# Designing a minibinder against a RelE/ParE family toxin

The target is a RelE/ParE family toxin from a type II toxin-antitoxin system in Mycobacteriales. Its binding site runs along the N-terminal strand and spreads onto the neighboring helices.

Target sequence: MKEVDFIGKALDDLRDFPDEARQQAGYQIDLLQRGGRPVGAKPMGTVGQGCQELVIDANDGWFRVFYVTKIGDTIVVLHAFQKKTNQTSQKDIKIGQARYKIALETLGSGQ

The starting binder, 80 residues long: DELYYYIMIKLKEISSEKLEEIVEKLKKDPEISKLIKKESGFLIFPSSESPTGYVFLKIKEGENPKEVRKKAKEKIKELQ

A model of the two together, with the target as the first chain:
């Protein structure tokens, strides 16, 4: 079972999701920890190599969680946010990219 | 908000009252309290098994998430 690390405000933002979206996110993260494949997860290579996004469409809107599993030995959650349109905003991409770089520098240094 | 991590520790079949107790004891533990921030807490998520609780620890800047997780897990075993 893989452990999970959250960078910066990613956990705080996930905790602020409306109840349905937060519960769906938790369920999908639990699947990731057990080596499963989240339903509908999509590649997000624009954020960084091996980055994926959880797709959470709830009654209160469209939510996404950027994560990566190839940095170190944990699942690293980079960013959790609500989409305002069918396209991921450049703001959210840039947040993901910045946190991906931090994760590489701080968690990806192998021994 | 780019200088800190939360580590998440999964605990199976646990009540919210026990999770809160565990988090409070970790915050007061002489070894663990030096490694984590006061914003550390807990959550309960639905799971495909039974109710699953999560302790999340906001680690202090400069601390290694892997080492903090190891120490926290050992302490939690003692508290259960």
């Amino acid at each position: 079972m893989k452990e999970v690390d959250f960078i910066g405000k990613a956990l705080d933002d996930l905790r602020d999701f409306p109840d349905e979206a937060r519960q769906q996110a938790g369920y999908q993260i639990d699947l990731l920890q057990r080596g499963g494949r989240p339903v509908g997860a999509k590649p997000m290579g624009t954020v960084g190599q091996g980055c994926q996004e959880l797709v959470i469409d709830a009654n209160d809107g469209w939510f996404r969680v950027f994560y990566v599993t190839k940095i170190g030995d944990t699942i690293v959650v980079l960013h959790a946010f609500q989409k305002k349109t069918n396209q991921t905003s450049q703001k959210d991409i840039k947040i993901g990219q910045a946190r991906y770089k931090i994760a590489l520098e701080t968690l990806g240094s192998g021994q | 908000d780019e200088l800190y991590y939360y580590i998440m520790i999964k605990l199976k079949e646990i009540s919210s009252e026990k999770l809160e107790e565990i988090v409070e004891k970790l915050k007061k533990d002489p070894e663990i309290s030096k490694l984590i921030k006061k914003e550390s807490g807990f959550l309960i998520f639905p799971s495909s098994e039974s109710p699953t609780g999560y302790v999340f620890l906001k680690i202090k800047e400069g601390e290694n998430p892997k080492e903090v997780r190891k120490k926290a897990k050992e302490k939690i075993k003692e508290l259960q």

All structures and binding effects here come from computation, not experiment. Each variant carries one or two replacements in the binder and is compared with the template, the best design up to that point.

## 1. Leu3 to Thr and Tyr4 to Ser

In the binder's opening loop, Leu3 makes no lasting contact, while Tyr4 rests on target Gly8 and hydrogen-bonds to Gly8, Lys9 and Asp12. Are these replacements expected to be affinity-enhancing or affinity-reducing?

Expected to be strongly enhancing, and this variant becomes the template. Ser4 keeps only the backbone bond to target Gly8, and Thr3 grazes target Ile102. Nearby, binder Tyr5 trades a hydrogen bond with target Thr106 for one with Asp5. Smaller residues may let the strand settle better, but neither replacement can be credited alone.

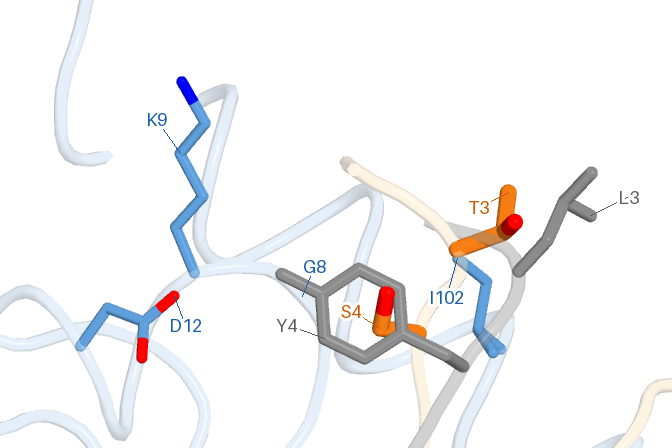
Leu3 to Thr and Tyr4 to Ser near target Gly8, Lys9, Asp12 and Ile102, with old side chains gray, new ones orange and target residues blue. Only one of the repeated predictions is pictured each time, with dashes for its possible hydrogen bonds; the text counts only contacts that most of the models share.

## 2. Phe56 to Trp

Phe56, in the binder's third strand, lies against target Phe6 and Leu11. Quick sanity check on Trp here: gain, loss, or wash?

A predicted gain, and Trp56 is carried forward. It keeps Leu11 but leaves Phe6, while binder Tyr6 and Met8 pick up target Phe6 and Leu11, respectively. The larger ring may help its neighbors fill this hydrophobic patch.

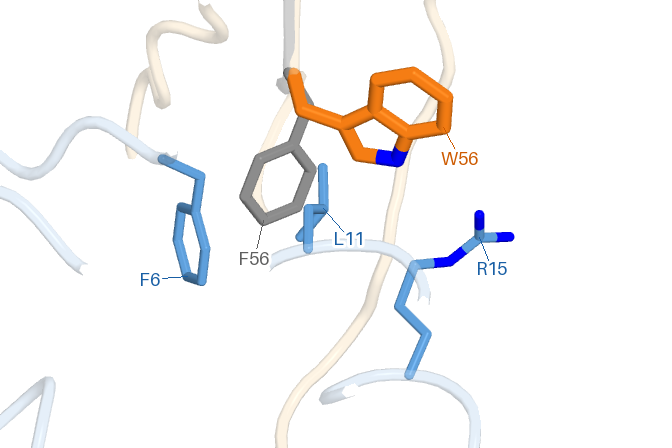
Phe56 to Trp beside target Phe6, Leu11 and Arg15.

## 3. Tyr5 to Ile

Tyr5, in the first strand, hydrogen-bonds to target Asp5 and nestles against Asp5, Ile7, Thr106 and Leu107. Is this binder improved by Ile?

It appears not; predicted binding worsens sharply. Ile5 retains the other three partners but loses Asp5. The spot probably needs tyrosine's combination of a broad ring and a hydroxyl.

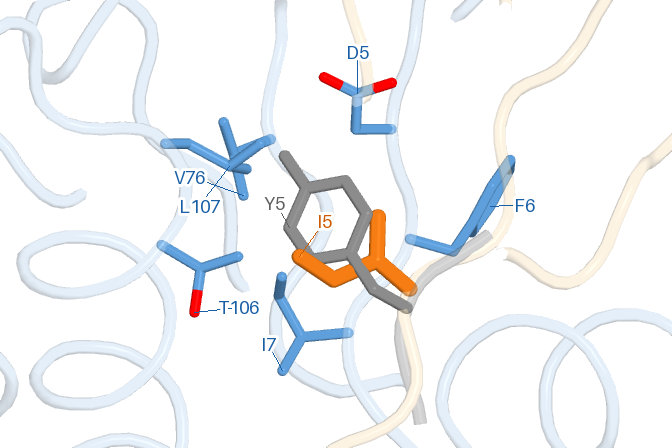
Tyr5 to Ile among target Asp5, Ile7, Thr106 and Leu107.

## 4. Tyr54 to Phe and Lys73 to Arg

Tyr54, in the third strand, hydrogen-bonds to target Gln33, and Lys73, in the third helix, forms a salt bridge with target Glu3. Is this pair expected to enhance or reduce affinity?

Expected to reduce it. Arg73 preserves the salt bridge, but Phe54 has no lasting contact, and binder Lys10 also lets go of Gln33. The missing hydroxyl is a plausible cause, though the two effects cannot be separated.

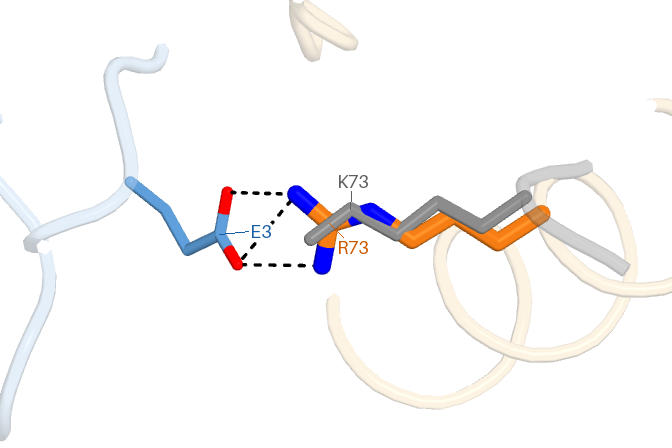
Lys73 to Arg beside target Glu3.

## 5. Arg69 to Glu and Lys73 to Trp

On the third helix, Arg69 forms salt bridges with target Glu3 and Asp5, and Lys73 with Glu3. Are these replacements a gain, a loss, or a wash?

A large predicted loss, with no reliable bound arrangement. Together they remove two positive charges and add a negative one facing an acidic stretch, which probably turns attraction into repulsion.

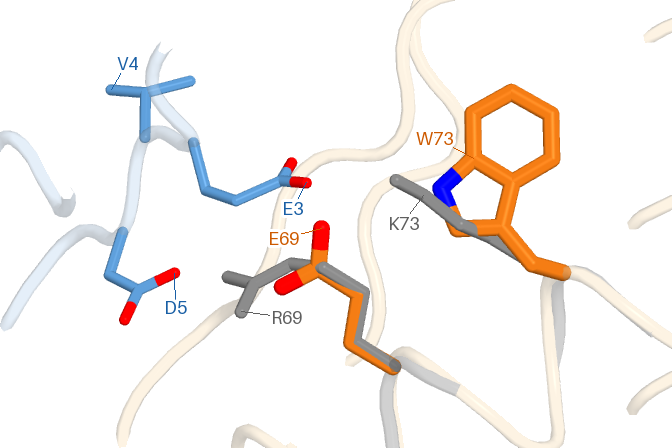
Arg69 to Glu and Lys73 to Trp, laid onto the template's pose near target Glu3, Val4 and Asp5.

## 6. Glu2 to Gln and Phe45 to Ser

Glu2, in the opening loop, brushes target Ile7, Gly8 and Ile102. Phe45, in the second strand, sits against target Leu14 and Gly26. Do these replacements improve the binder?

It appears not; modelled binding is much weaker. Gln2 makes the same faint contacts, whereas Ser45 makes no lasting ones, and binder Leu43 and Pro46 lose their partners. Glycine leaves room for a ring to lie against a helix, so losing Phe45 is the likelier, though unisolated, cause.

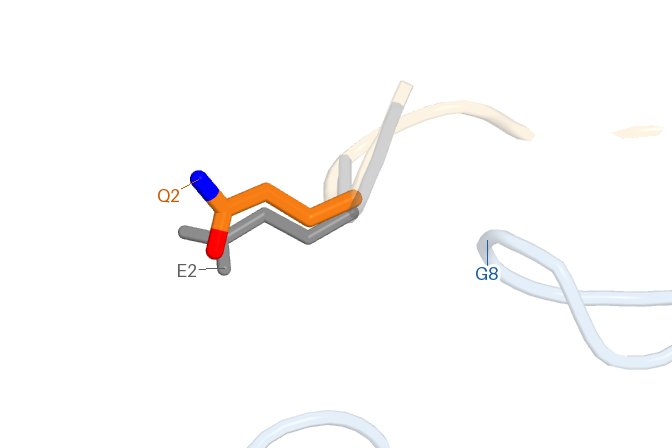
Glu2 to Gln near target Gly8.

## 7. Leu43 to Met and Pro65 to Phe

Leu43, in the second strand, leans on target Arg15, and Pro65, in the third helix, on target Thr106 and Leu107. Should this pair enhance or reduce affinity?

It is expected to reduce it greatly. Both new residues keep those partners, but binder Tyr5 loses target Leu107, among other lapsed contacts. Phe65 may crowd Tyr5, although Met43 could also contribute.

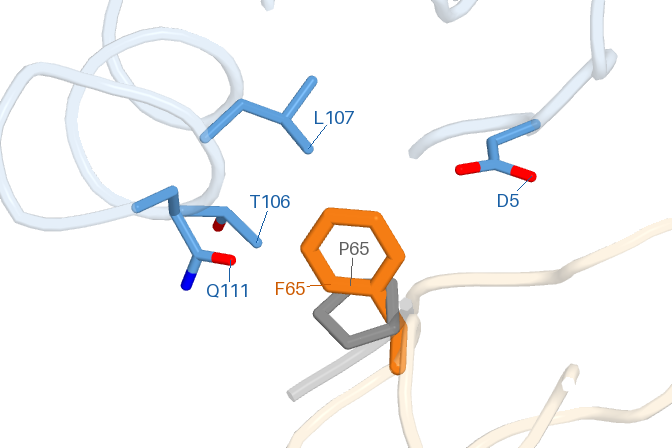
Pro65 to Phe near target Asp5, Thr106, Leu107 and Gln111.

## 8. Leu43 to Tyr

The template's Leu43 again rests on target Arg15. Quick check on Tyr: gain, loss, or wash?

A predicted loss. Tyr43 only skims target Arg15 and Arg22. The rigid ring probably fits the arginine's hydrocarbon stem less well than leucine does.

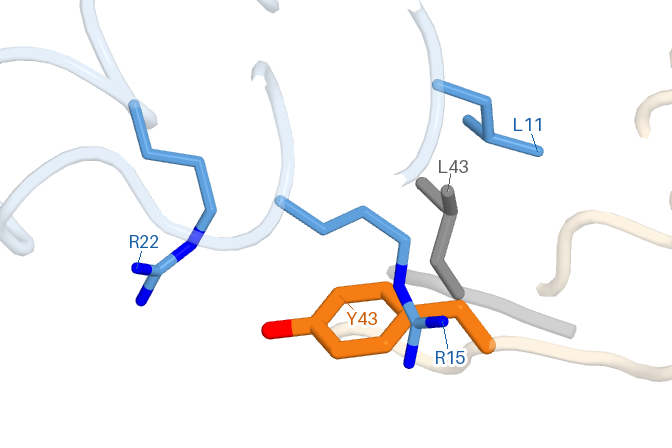
Leu43 to Tyr near target Leu11, Arg15 and Arg22.

## 9. Met8 to Leu

Met8, in the first strand, pairs its backbone with target Val4 and touches Val4, Phe6 and Leu11. Is the binder improved by Leu?

It appears so; predicted binding strengthens, and Leu8 joins the template. It keeps the backbone bond and the packing with Val4 and Phe6, but not Leu11. The contacts do not explain the gain; perhaps a compact, less flexible side chain fits more readily.

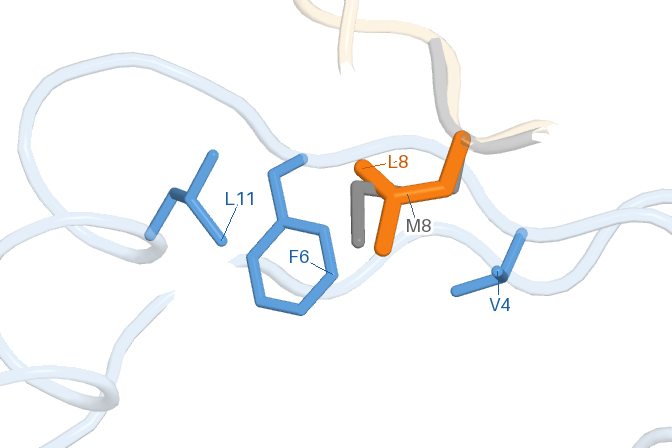
Met8 to Leu beside target Val4, Phe6 and Leu11.

## 10. Glu2 to Leu

In the current template, Glu2 forms a salt bridge with target Arg99. Is Leu expected to be affinity-enhancing or affinity-reducing?

Expected to be reducing. Leu2 only grazes target Ile7, Gly8, Arg99 and Ile102, which apparently does not make up for the lost charge pair.

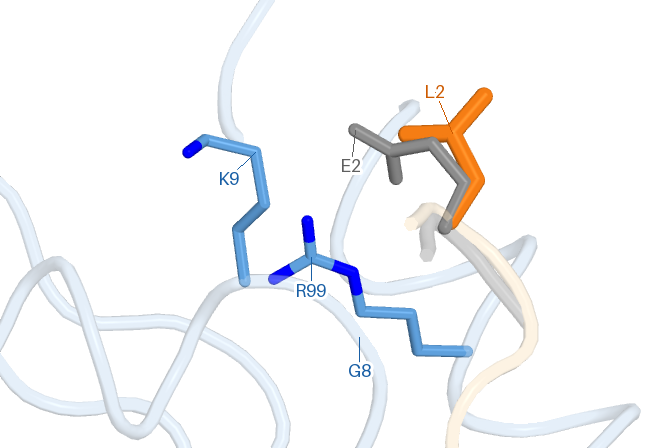
Glu2 to Leu near target Gly8, Lys9 and Arg99.

## 11. Leu8 to Phe

Leu8 bonds to the backbone of target Val4 and lies against Val4 and Phe6. Is Phe a gain, a loss, or a wash?

A computed loss. Phe8 adds target Leu11, but binder Thr3 loses target Ile102 and binder Trp56 loses target Arg15. The ring may be bulky enough to shift the surrounding interface.

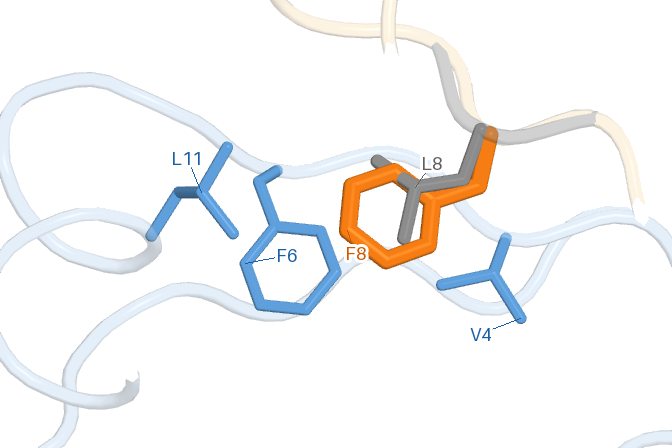
Leu8 to Phe beside target Val4, Phe6 and Leu11.

## 12. Ile7 to Lys

Binder Ile7, in the first strand, makes only light contact with target Val4 and Asp5. Does Lys improve the binder?

It appears not; predicted binding falls steeply, and no dependable complex emerges. Such faint contacts cannot explain this. Isoleucine favors strands and may support the binder's own fold.

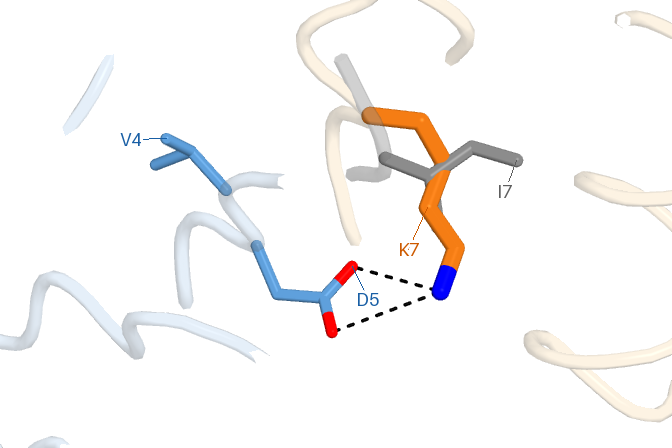
Ile7 to Lys near target Val4 and Asp5.

## 13. Thr52 to Leu

Thr52, in the third strand, just reaches target Asp30. Is Leu expected to enhance or reduce affinity?

Expected to enhance it, and Leu52 enters the template. It settles against Asp30, and binder Leu8 now reaches target Leu11. The longer side chain probably closes a gap, since even a charged residue offers carbon atoms to lie against.

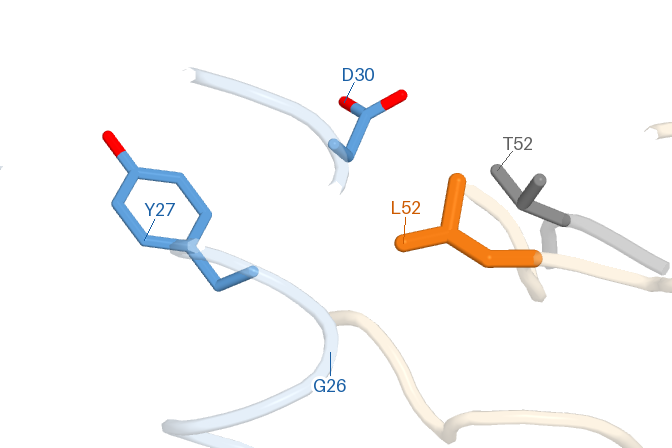
Thr52 to Leu near target Gly26, Tyr27 and Asp30.

## 14. Glu2 to Leu and Tyr5 to Ser

Glu2 pairs with target Arg99, while Tyr5 spans target Asp5, Ile7, Thr106 and Leu107. Quick sanity check on this pair: gain, loss, or wash?

A large predicted loss, with no trustworthy pose. Leu2 alone was unfavorable in an earlier template, and Ser5 probably adds to the damage by leaving the ring's space empty.

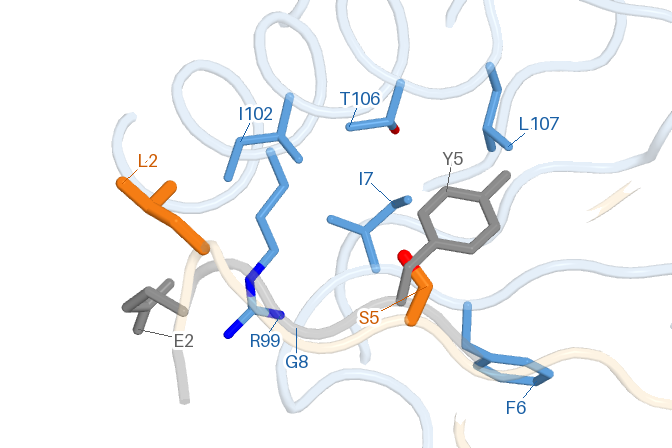
Glu2 to Leu and Tyr5 to Ser near target Ile7, Arg99, Thr106 and Leu107.

## 15. Glu2 to Asp

Glu2 still holds its salt bridge to target Arg99. Is this binder improved by Asp?

It appears not; predicted binding hardly changes, and Glu2 stays. Asp2 keeps the bridge and adds a hydrogen bond to the backbone of target Lys9. Charge seems to matter more than length here.

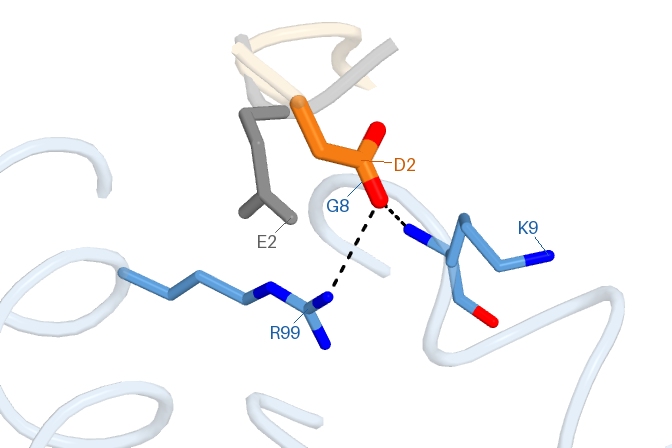
Glu2 to Asp near target Gly8, Lys9 and Arg99.

## 16. Asp1 to Ser

Asp1, at the binder's tip, now only brushes target Gly8 and Lys9. Is Ser expected to be affinity-enhancing or affinity-reducing?

Expected to be neither, so the template stands. Ser1 grazes Gly8, and binder Asn64 gains a hydrogen bond to the backbone of target Gly110. The tip probably contributes little.

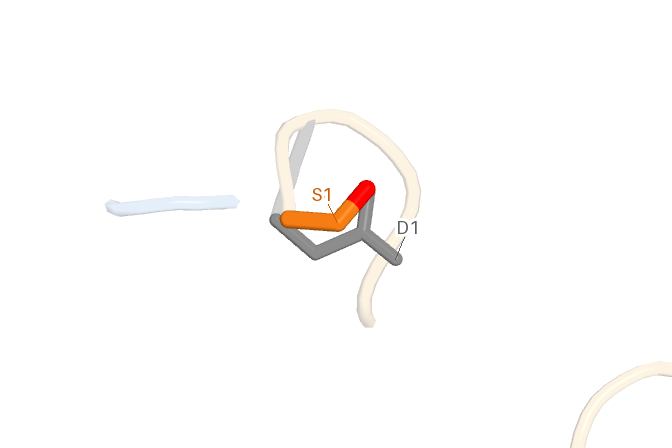
Asp1 to Ser, with no target residue close enough to be drawn.

## 17. Tyr5 to Ile

This replacement returns in a template containing Leu8 and Leu52, where Tyr5 still contacts target Asp5, Ile7, Thr106 and Leu107. Gain, loss, or wash?

Again a large predicted loss, this time without a reliable bound structure. Gains elsewhere do not seem to make the tyrosine dispensable.

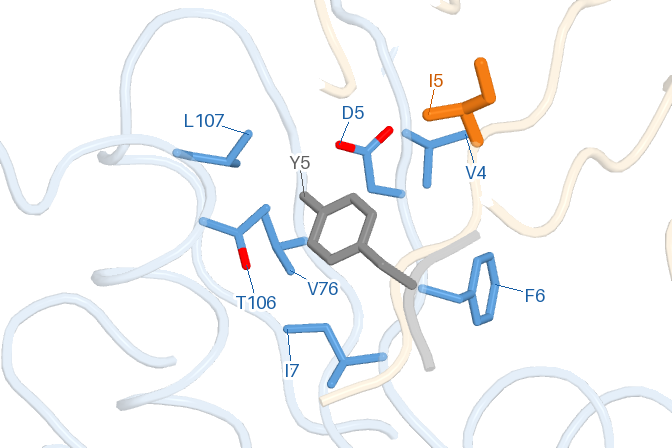
Tyr5 to Ile, laid onto the template's pose near target Asp5, Ile7, Thr106 and Leu107.

## 18. Ile7 to Tyr

Binder Ile7 remains in slight contact with target Val4 and Asp5. Is the binder improved by Tyr?

It appears not; modelled binding is far worse, and the placement is uncertain. With both Lys and Tyr faring badly, a structural need for a compact, branched side chain seems plausible.

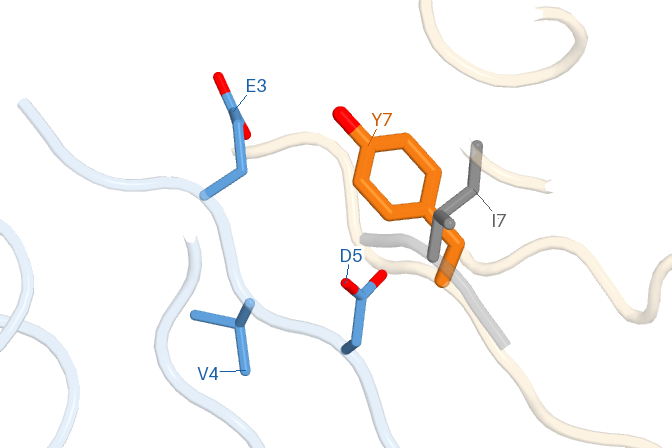
Ile7 to Tyr near target Glu3, Val4 and Asp5.

## 19. Leu43 to Thr

Leu43 continues to lean on target Arg15. Is Thr expected to enhance or reduce affinity?

Expected to reduce it. Thr43 scarcely reaches Arg15. Threonine seems too short and tyrosine too bulky, while methionine was tried only in a pair.

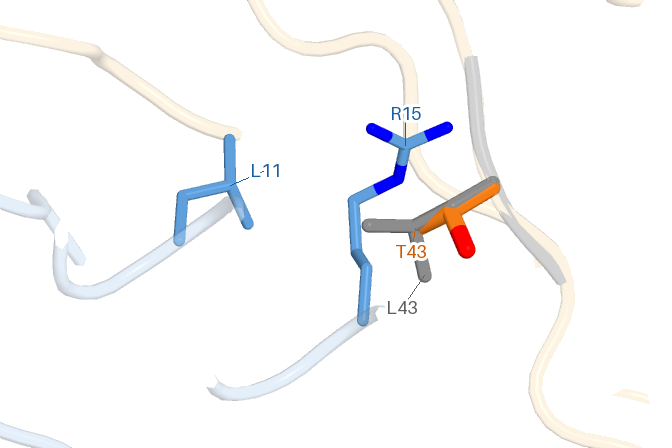
Leu43 to Thr near target Leu11 and Arg15.

## What this target wants from a binder

The best design comes from variant 13 and carries Leu3 to Thr, Tyr4 to Ser, Met8 to Leu, Thr52 to Leu and Phe56 to Trp. Its interface is modelled with confidence, and it is predicted to bind far better than the starting binder.

Final sequence: DETSYYILIKLKEISSEKLEEIVEKLKKDPEISKLIKKESGFLIFPSSESPLGYVWLKIKEGENPKEVRKKAKEKIKELQ

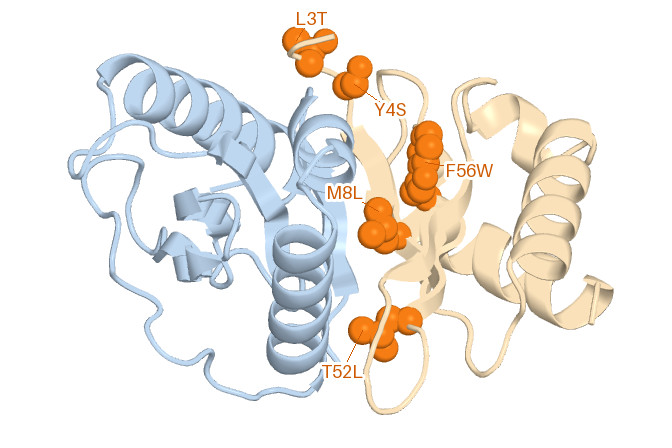
The final complex, with the target pale blue, the binder pale orange and side chains that differ from the start as orange spheres.

The predictions favor a binder that pairs with the target's first strand, using the backbones of Ser4, Tyr6 and Leu8 against target Gly8, Phe6 and Val4. Along that stretch they favor small polar residues at 3 and 4 (tested only together), tyrosine at 5, isoleucine at 7 and leucine at 8.

Around it, they favor well-fitted hydrophobic side chains: Trp56 on target Leu11 and Arg15, Leu43 on Arg15, and Leu52 on Asp30. An acid at position 2 suits target Arg99. Evidence from paired replacements also supports keeping Phe45 over target Gly26, Pro65 by Thr106 and Leu107, the Tyr54 hydroxyl for Gln33, and positive charges at 69 and 73 facing Glu3 and Asp5.

They argue against shrinking Tyr5, putting Lys or Tyr at 7, placing rings at 8 or 43, shortening Leu43 and losing the charge pairs. Even a residue that hardly meets the target, like binder Ile7, may be costly to replace.